Client: A cysteine sits just before the C-terminus of my target, a TusE/DsrC/DsvC family sulfur relay protein from Mailhella. What does the surface around it want from a binder?

The target sequence: MAEVSYEGKTFEVDEDGFLLRFDDWCPEWLDYVKESEGIAELSDDHKKVIDFLQDYYKKNGIAPMVRIMTKNTGYKLKDIYALFPSGPGKGACKMAGLPKPTGCV

My 72-residue starting minibinder: DDEDILEIFERAFEWLRRNPNEEAAEELLDMVEELLEEAEEEGDEEIIRRVEELIRKLRRLIRRIRRRRRNR

This is the structural model for those sequences.
């Protein structure tokens, strides 16, 4: 277990920097990951992906596979990488407060 | 672009060769198959060829992992 401090808040994270507990997710966490990814502003496209991921996780208890994400959001894989430079796992899932996906990306 | 994404997946495959994990390999295969679909829509023949080769490598790795699990 490790900690990250951002704008007066402290977050518990796993070894790879993912939020340890989904219930700790808040706007400050979102801003923290946005800044670390170099994203200037979160667009409606970003928010659509994040909302999908959080809703999916609340229902299923796991992060979705990438094809589930692309099918349900309508974004192609390259659109996901354009929105989230670190990709669907290290970028999008991390920003949404989901645990690290099992996959390699 | 597709080449940058493919390079990420190729590095992930090399890690999986050294650190076999059936679930992780299947997840990577799913992502690589999605990239193939996108590359085919764009008609990038070099990317298509490389993605198809990676798919073959991944399928072979998954079969090897499954066989080792059965033989144990």
């Amino acid at each position: 277990m490790a900690e990250v401090s951002y704008e007066g808040k402290t977050f518990e994270v796993d070894e790879d920097g993912f939020l340890l507990r989904f219930d700790d997710w808040c706007p400050e966490w979102l801003d923290y990951v946005k800044e670390s990814e170099g994203i200037a502003e979160l667009s409606d496209d970003h928010k659509k992906v994040i909302d999908f991921l959080q809703d999916y996780y609340k229902k299923n208890g796991i992060a979705p596979m990438v094809r589930i994400m692309t099918k349900n959001t309508g974004y192609k894989l390259k659109d996901i990488y354009a929105l989230f430079p670190s990709g669907p796992g290290k970028g999008a899932c991390k920003m949404a407060g989901l645990p690290k996906p099992t996959g390699c990306v | 672009d597709d080449e940058d994404i493919l390079e990420i997946f190729e590095r992930a495959f090399e890690w999986l060769r050294r650190n076999p994990n059936e679930e992780a390999a299947e997840e990577l295969l799913d992502m690589v198959e999605e990239l193939l679909e996108e590359a085919e829509e764009e008609g990038d023949e070099e990317i298509i060829r490389r993605v198809e080769e990676l798919i073959r490598k991944l399928r072979r790795l998954i079969r090897r992992i499954r066989r080792r699990r059965r033989n144990r």

Consultant: That is Cys104, in the target's tail. Every residue we discuss from Met65 upward is the target's; lower numbers are the binder's. The structures and binding effects, however plausible, are computed rather than measured.

Client: Take F9D, A12H and L16F in helix 1, with A24Q in helix 2. Phe9 rests against Leu77 and Val105, both alanines graze the tail, and Leu16 has no steady contact. Is binding enhanced?

Consultant: No, predicted binding is diminished, and no reliable pose emerges. Putting a charge against two hydrophobic residues may be costly.

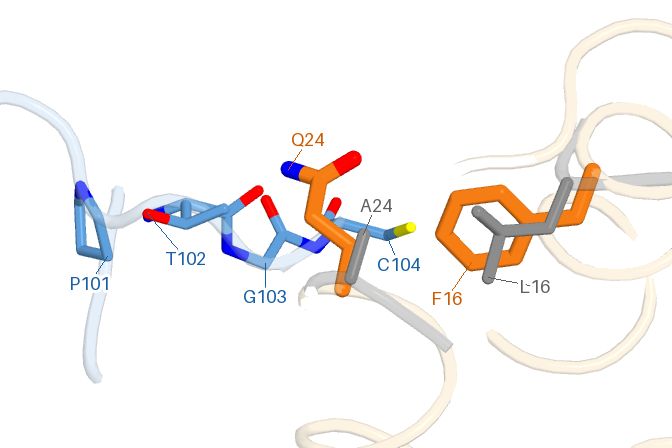
A24Q and L16F overlaid on the earlier pose near Thr102 and Cys104, with old side chains gray, new ones orange and target residues blue. Only one of the repeated predictions is pictured each time, with dashes for its possible hydrogen bonds; the discussion ignores those that don't recur across predictions.

Client: Judge M31Q with E33I, in helix 2. Met31 lies against Val66 and Val105, while Glu33 brushes Arg67. Does binding drop?

Consultant: Yes, it is predicted to drop. The placement is uncertain, but polar glutamine probably suits those valines poorly.

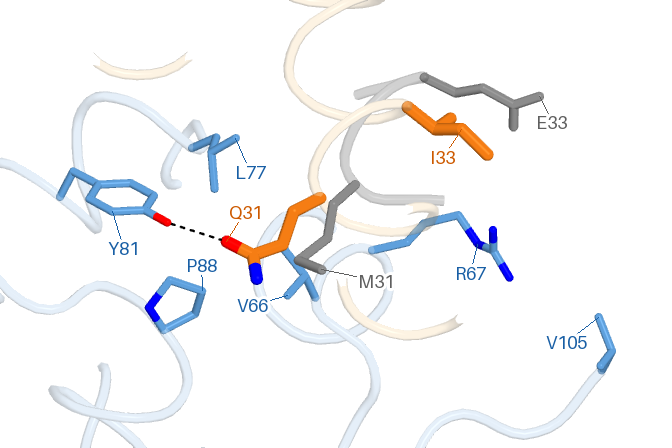
M31Q and E33I near Val66, Arg67 and Val105.

Client: Glu34 hydrogen-bonds to Thr70, and Glu38 to the backbone of Leu77 and Lys78. Do E34Y and E38D strengthen or weaken binding?

Consultant: They are predicted to weaken it, leaving no dependable pose. Tyrosine may be too bulky, or aspartate too short.

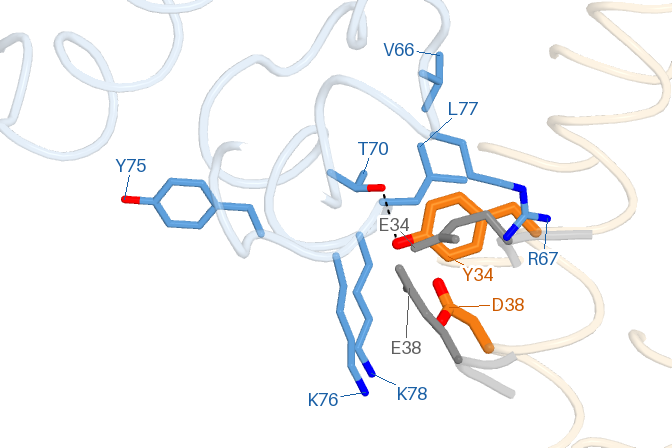
E34Y and E38D near Thr70, Leu77 and Lys78.

Client: How do A24G and E34V change binding, given Ala24's light touch on the tail and Glu34's bond to Thr70?

Consultant: They boost predicted binding greatly, making this the running best. Val34 packs against Arg67 and Leu77, Glu33 and Glu37 gain salt bridges to Arg67, and Gly24 still grazes the tail. A compact hydrophobic residue plausibly fits position 34 better, though neither mutation is isolated.

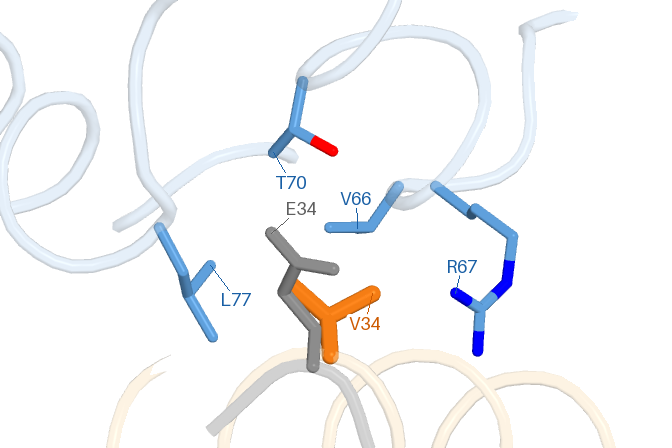
E34V near Arg67, Thr70 and Leu77.

Client: Consider A12N, E27D, L28I and E33A. Glu27 bonds to the tail's backbone and Glu33 pairs with Arg67; Ala12 and Leu28 lack steady contacts. Is the association less stable?

Consultant: Yes, far less stable in the model. All four new residues make only glancing contact, so the lost hydrogen bonds and salt bridge are likely causes.

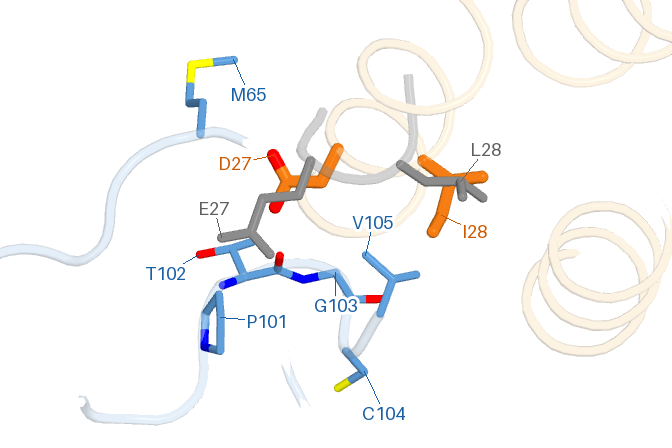
E27D and L28I near Met65, Thr102 and Gly103.

Client: Ile5 touches Lys78 and Tyr81, and Ile8 touches Tyr81. Would I5Y with I8W bind better or worse than the running best?

Consultant: Far worse, by prediction. Tyr5 keeps its neighbors and bonds to the Lys78 backbone, but Glu38 loses its bond there and Trp8 hardly meets Tyr81. The large rings may crowd this patch.

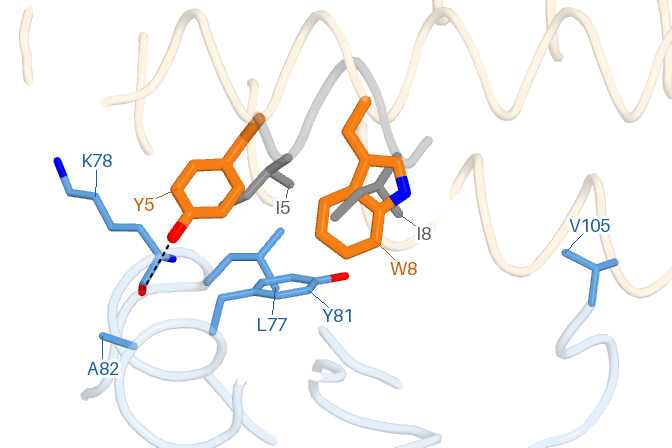
I5Y and I8W near Lys78 and Tyr81.

Client: Is binding enhanced by L28F with L35I? Leu28 has no lasting contact, and Leu35 skims Leu77.

Consultant: No, modelled binding is diminished. Phe28 reaches Val105 and Ile35 meets Leu77, but Phe9 leaves Leu77 and Glu33 loses its salt bridge. New packing seems to displace existing contacts.

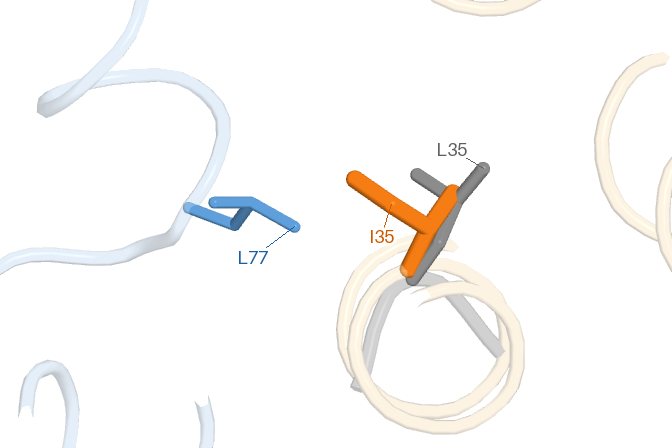
L35I beside Leu77.

Client: Judge A12F, N21Q, E26Q and E33Q. Ala12 has no steady partner, loop residue Asn21 grazes the tail, Glu26 brushes Met65, and Glu33 pairs with Arg67. Does binding drop?

Consultant: Yes, computed binding drops. Phe12 settles against Cys104 and Val105, but positions 30 and 33 lose their salt bridges to Arg67, perhaps outweighing that gain.

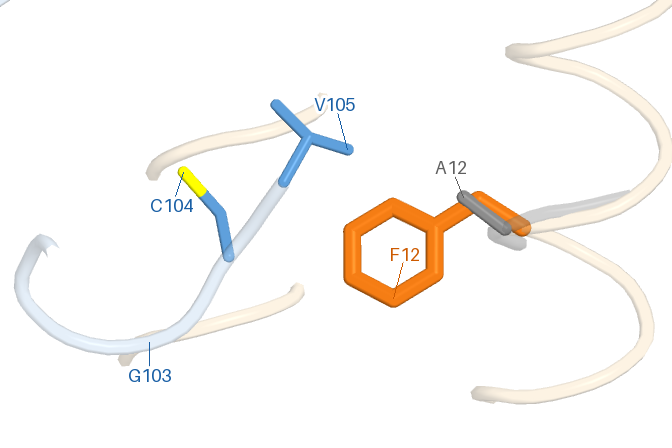
A12F near Cys104 and Val105.

Client: Ile5 lies against Lys78 and Tyr81, and Gly24 skims the tail. Do I5K and G24N strengthen or weaken binding?

Consultant: They are predicted to weaken it sharply, with no trustworthy pose. Lys5 may be repelled by Lys78, and asparagine may crowd the tail.

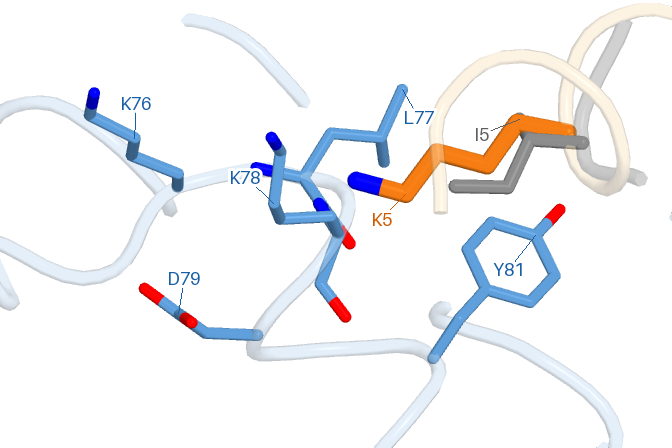
I5K overlaid on the earlier pose near Lys78 and Tyr81.

Client: What do L28R, D30P, V34I and E41N do? Leu28 lacks steady contact, Asp30 bonds to the Val66 and Arg67 backbone, Val34 touches Arg67 and Leu77, and Glu41 pairs with Lys76.

Consultant: They severely erode predicted binding, and the pose is unresolved. Proline, which disrupts helices, is one suspect among four.

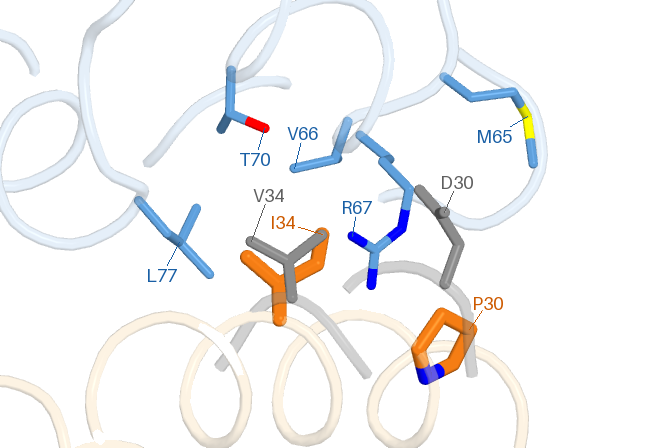
V34I and D30P near Val66, Arg67 and Leu77.

Client: Does I5L with E41W destabilize the association? Ile5 contacts Lys78 and Tyr81, and Glu41 forms the Lys76 salt bridge.

Consultant: Yes, it is expected to be much less stable. Leu5 packs against Leu77, Lys78 and Tyr81, but Ile8 loses Tyr81 and Trp41 finds no steady partner. The missing charge pair or leucine's different branching could be responsible.

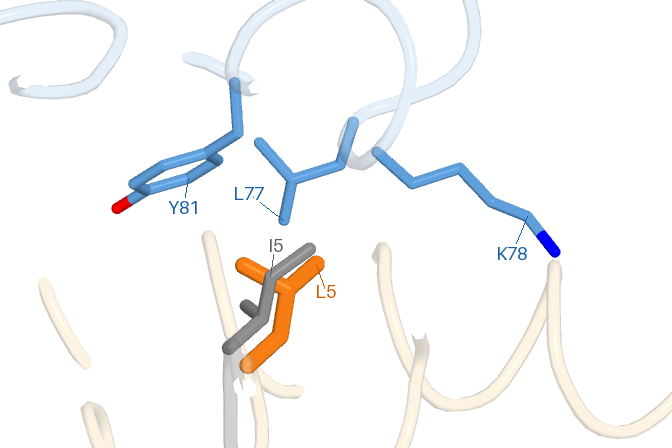
I5L near Leu77, Lys78 and Tyr81.

Client: Phe9 rests on Leu77 and Tyr81, and Val34 on Arg67 and Leu77. Would F9R with V34I bind better or worse?

Consultant: Far worse than the running best, the model predicts, with no convincing pose. Arginine may dislike that hydrophobic patch; isoleucine's share is unknown.

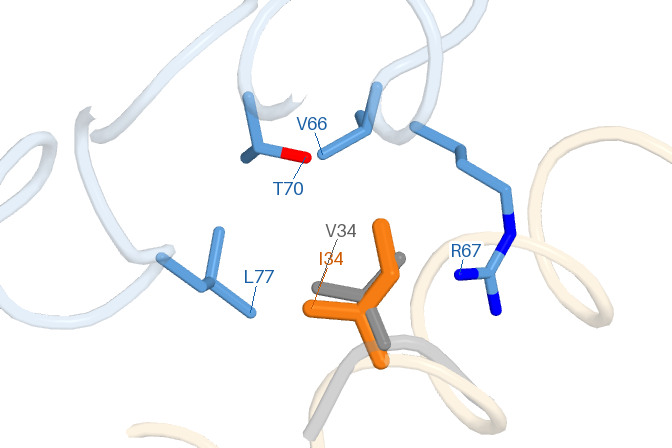
V34I near Arg67, Thr70 and Leu77.

Client: Is binding enhanced by E38W with E41N? Glu38 bonds to the Leu77 and Lys78 backbone, and Glu41 pairs with Lys76.

Consultant: No, predicted binding is greatly diminished, and the binder cannot be placed reliably. Removing two acids beside the target's lysines probably sacrifices both hydrogen bonding and charge attraction.

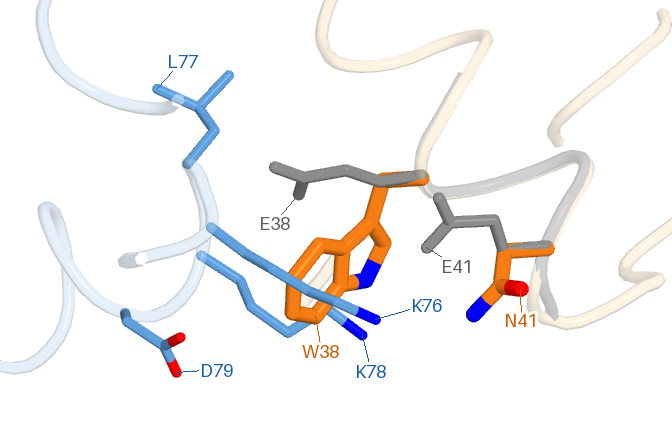
E38W and E41N overlaid on the earlier pose near Lys76, Leu77 and Lys78.

Client: Judge D2N, G24A, E27N and D30E. Asp2 pairs with Lys78, Gly24 grazes the tail, Glu27 bonds to Thr102 and Gly103, and Asp30 engages Met65 through Arg67. Does binding drop?

Consultant: No, predicted binding climbs, and all four mutations carry forward. Asn27 bonds to the backbone of Thr102, and Glu30 to that of Arg67. Phe9 and Met31 gain Val105, which may offset the lost salt bridges, but the contacts don't clearly explain the improvement.

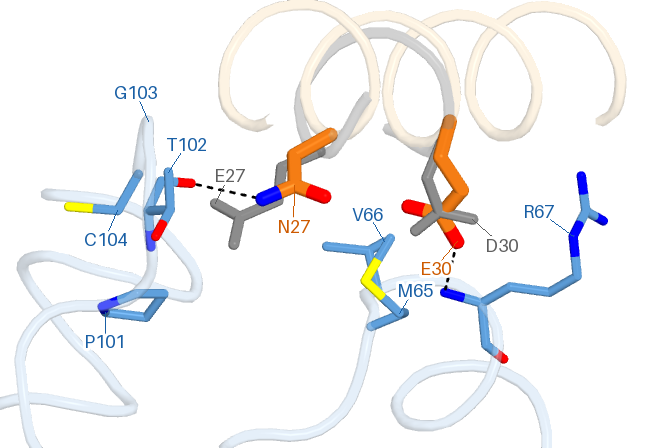
D30E and E27N near Met65, Arg67 and Thr102.

Client: Asp1, at the binder's tip, has no steady contact, while Ile5 now touches Leu77, Lys78 and Tyr81. Do D1S and I5V strengthen or weaken binding?

Consultant: They are predicted to strengthen it, so both stay. Val5 keeps the same partners and Ser1 brushes Lys78. The smaller branched side chain may fit more easily, though serine could contribute.

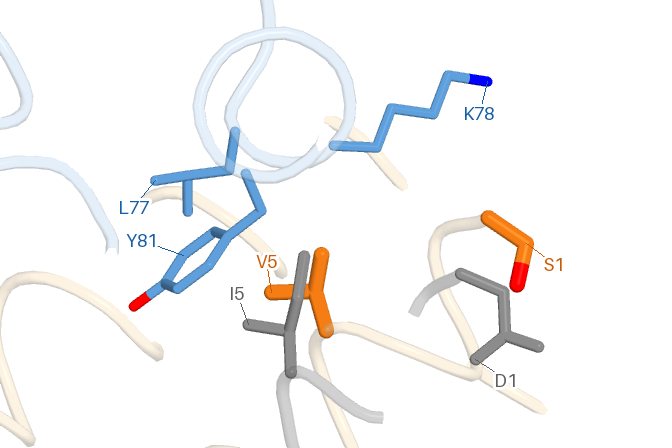
I5V and D1S near Leu77, Lys78 and Tyr81.

Client: How do F9L and A12I change binding? Phe9 leans on Leu77 and Tyr81; Ala12 lacks a regular partner.

Consultant: They boost modelled binding, and this design becomes the running best. Leu9 only skims those residues, but Ile12 reaches Val105, and Met31 gains Tyr81 and Pro88. Redistributing hydrophobic bulk may let the helices seat better.

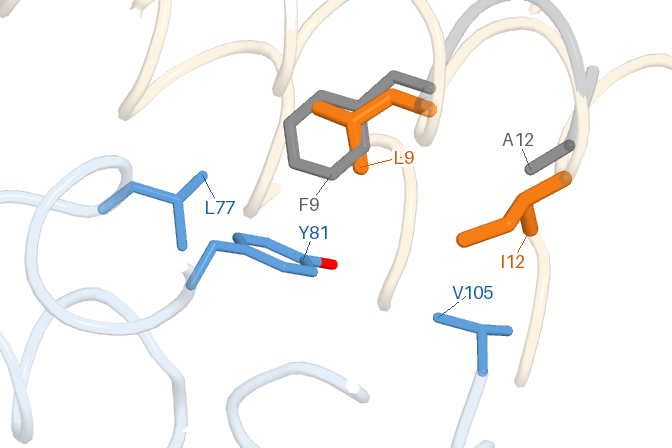
F9L and A12I near Leu77, Tyr81 and Val105.

Client: Glu23 lies against Thr102, and Asn27 now bonds to the Gly103 backbone. Does E23A with N27D make the association less stable?

Consultant: Yes, computed stability falls. Ala23 hardly reaches Thr102, and Asp27 bonds to the Val105 backbone instead. Lost packing, or an acid near the target's terminal carboxylate, might explain it.

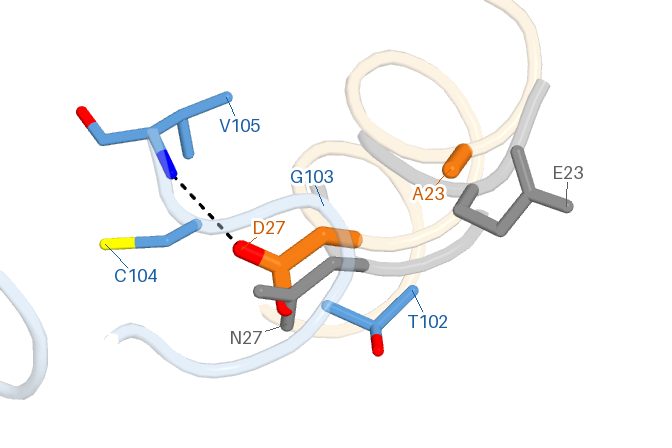
N27D and E23A near Thr102, Gly103 and Val105.

Client: Leu9 grazes Leu77 and Tyr81, and Ile12 presses on Val105. Would L9I with I12V bind better or worse?

Consultant: Worse, by prediction. Ile9 has no steady contact, Val12 scarcely reaches Val105, and Met31 loses Pro88. These replacements apparently lack the necessary reach.

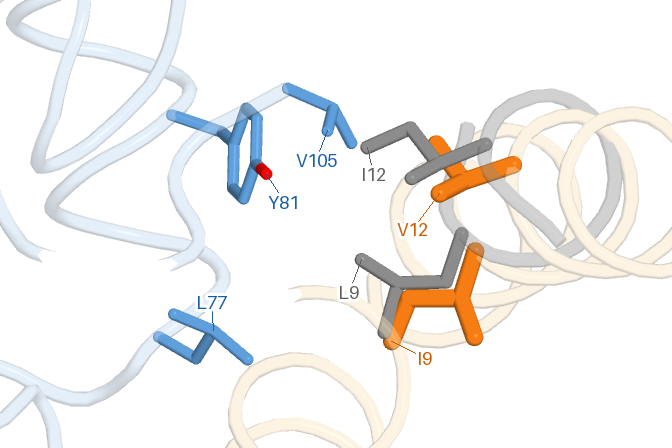
I12V and L9I near Leu77, Tyr81 and Val105.

Client: Is binding enhanced by I8V with A24D? Ile8 touches Tyr81, and Ala24 sits against Gly103.

Consultant: No, predicted binding is greatly diminished. Both contacts persist and Glu30 loses Val66, which hardly explains so large a fall. Aspartate's charge may be poorly accommodated against the tail.

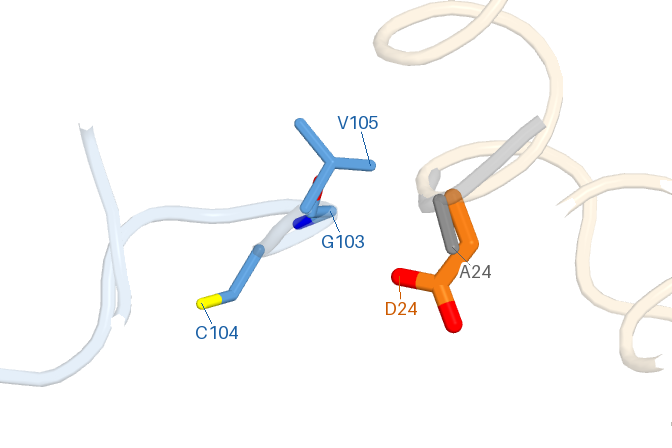
A24D near Gly103, Cys104 and Val105.

Client: Which design is best overall?

Consultant: The one carrying D1S, D2N, I5V, F9L, A12I, E27N, D30E and E34V, with position 24 back at alanine. It is predicted to bind far better than the start, with a confidently modelled interface.

Its sequence: SNEDVLEILERIFEWLRRNPNEEAAENLLEMVEVLLEEAEEEGDEEIIRRVEELIRKLRRLIRRIRRRRRNR

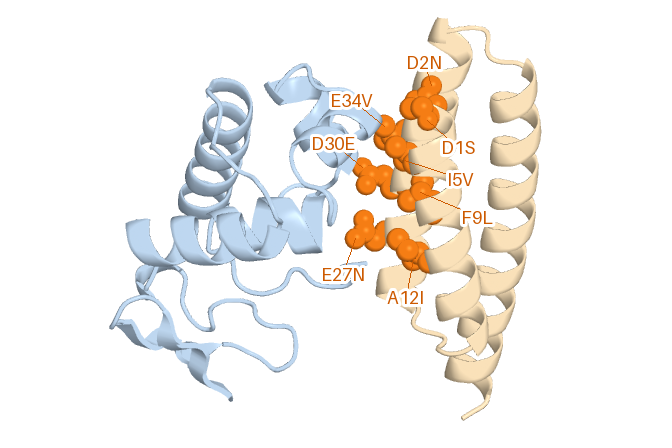
The final complex, with the target pale blue, the binder pale orange and side chains that differ from the start as orange spheres.

Client: So what does this target want?

Consultant: The mutations come in groups, so individual preferences are inferences. On helix 1, the predictions favor moderate aliphatic side chains: Val5 and Ile8 against Tyr81, Leu9 nearby, and Ile12 reaching Val105. On helix 2, they favor Met31 among Val66, Tyr81 and Pro88, and compact Val34 against Arg67.

Along the target's tail, they favor Glu23 at Thr102, a small residue at 24, and a backbone hydrogen bond from Asn27. Glutamates supply the rest: Glu30 and Glu38 bond to the target's backbone, while Glu37, Glu41 and Glu42 pair with Arg67, Lys76 and Lys78 respectively.

The predictions argue against charges at 5, 9 or 24, large rings at 5 and 8, proline within helix 2, aspartate at 27, and giving up the glutamates at 38 and 41.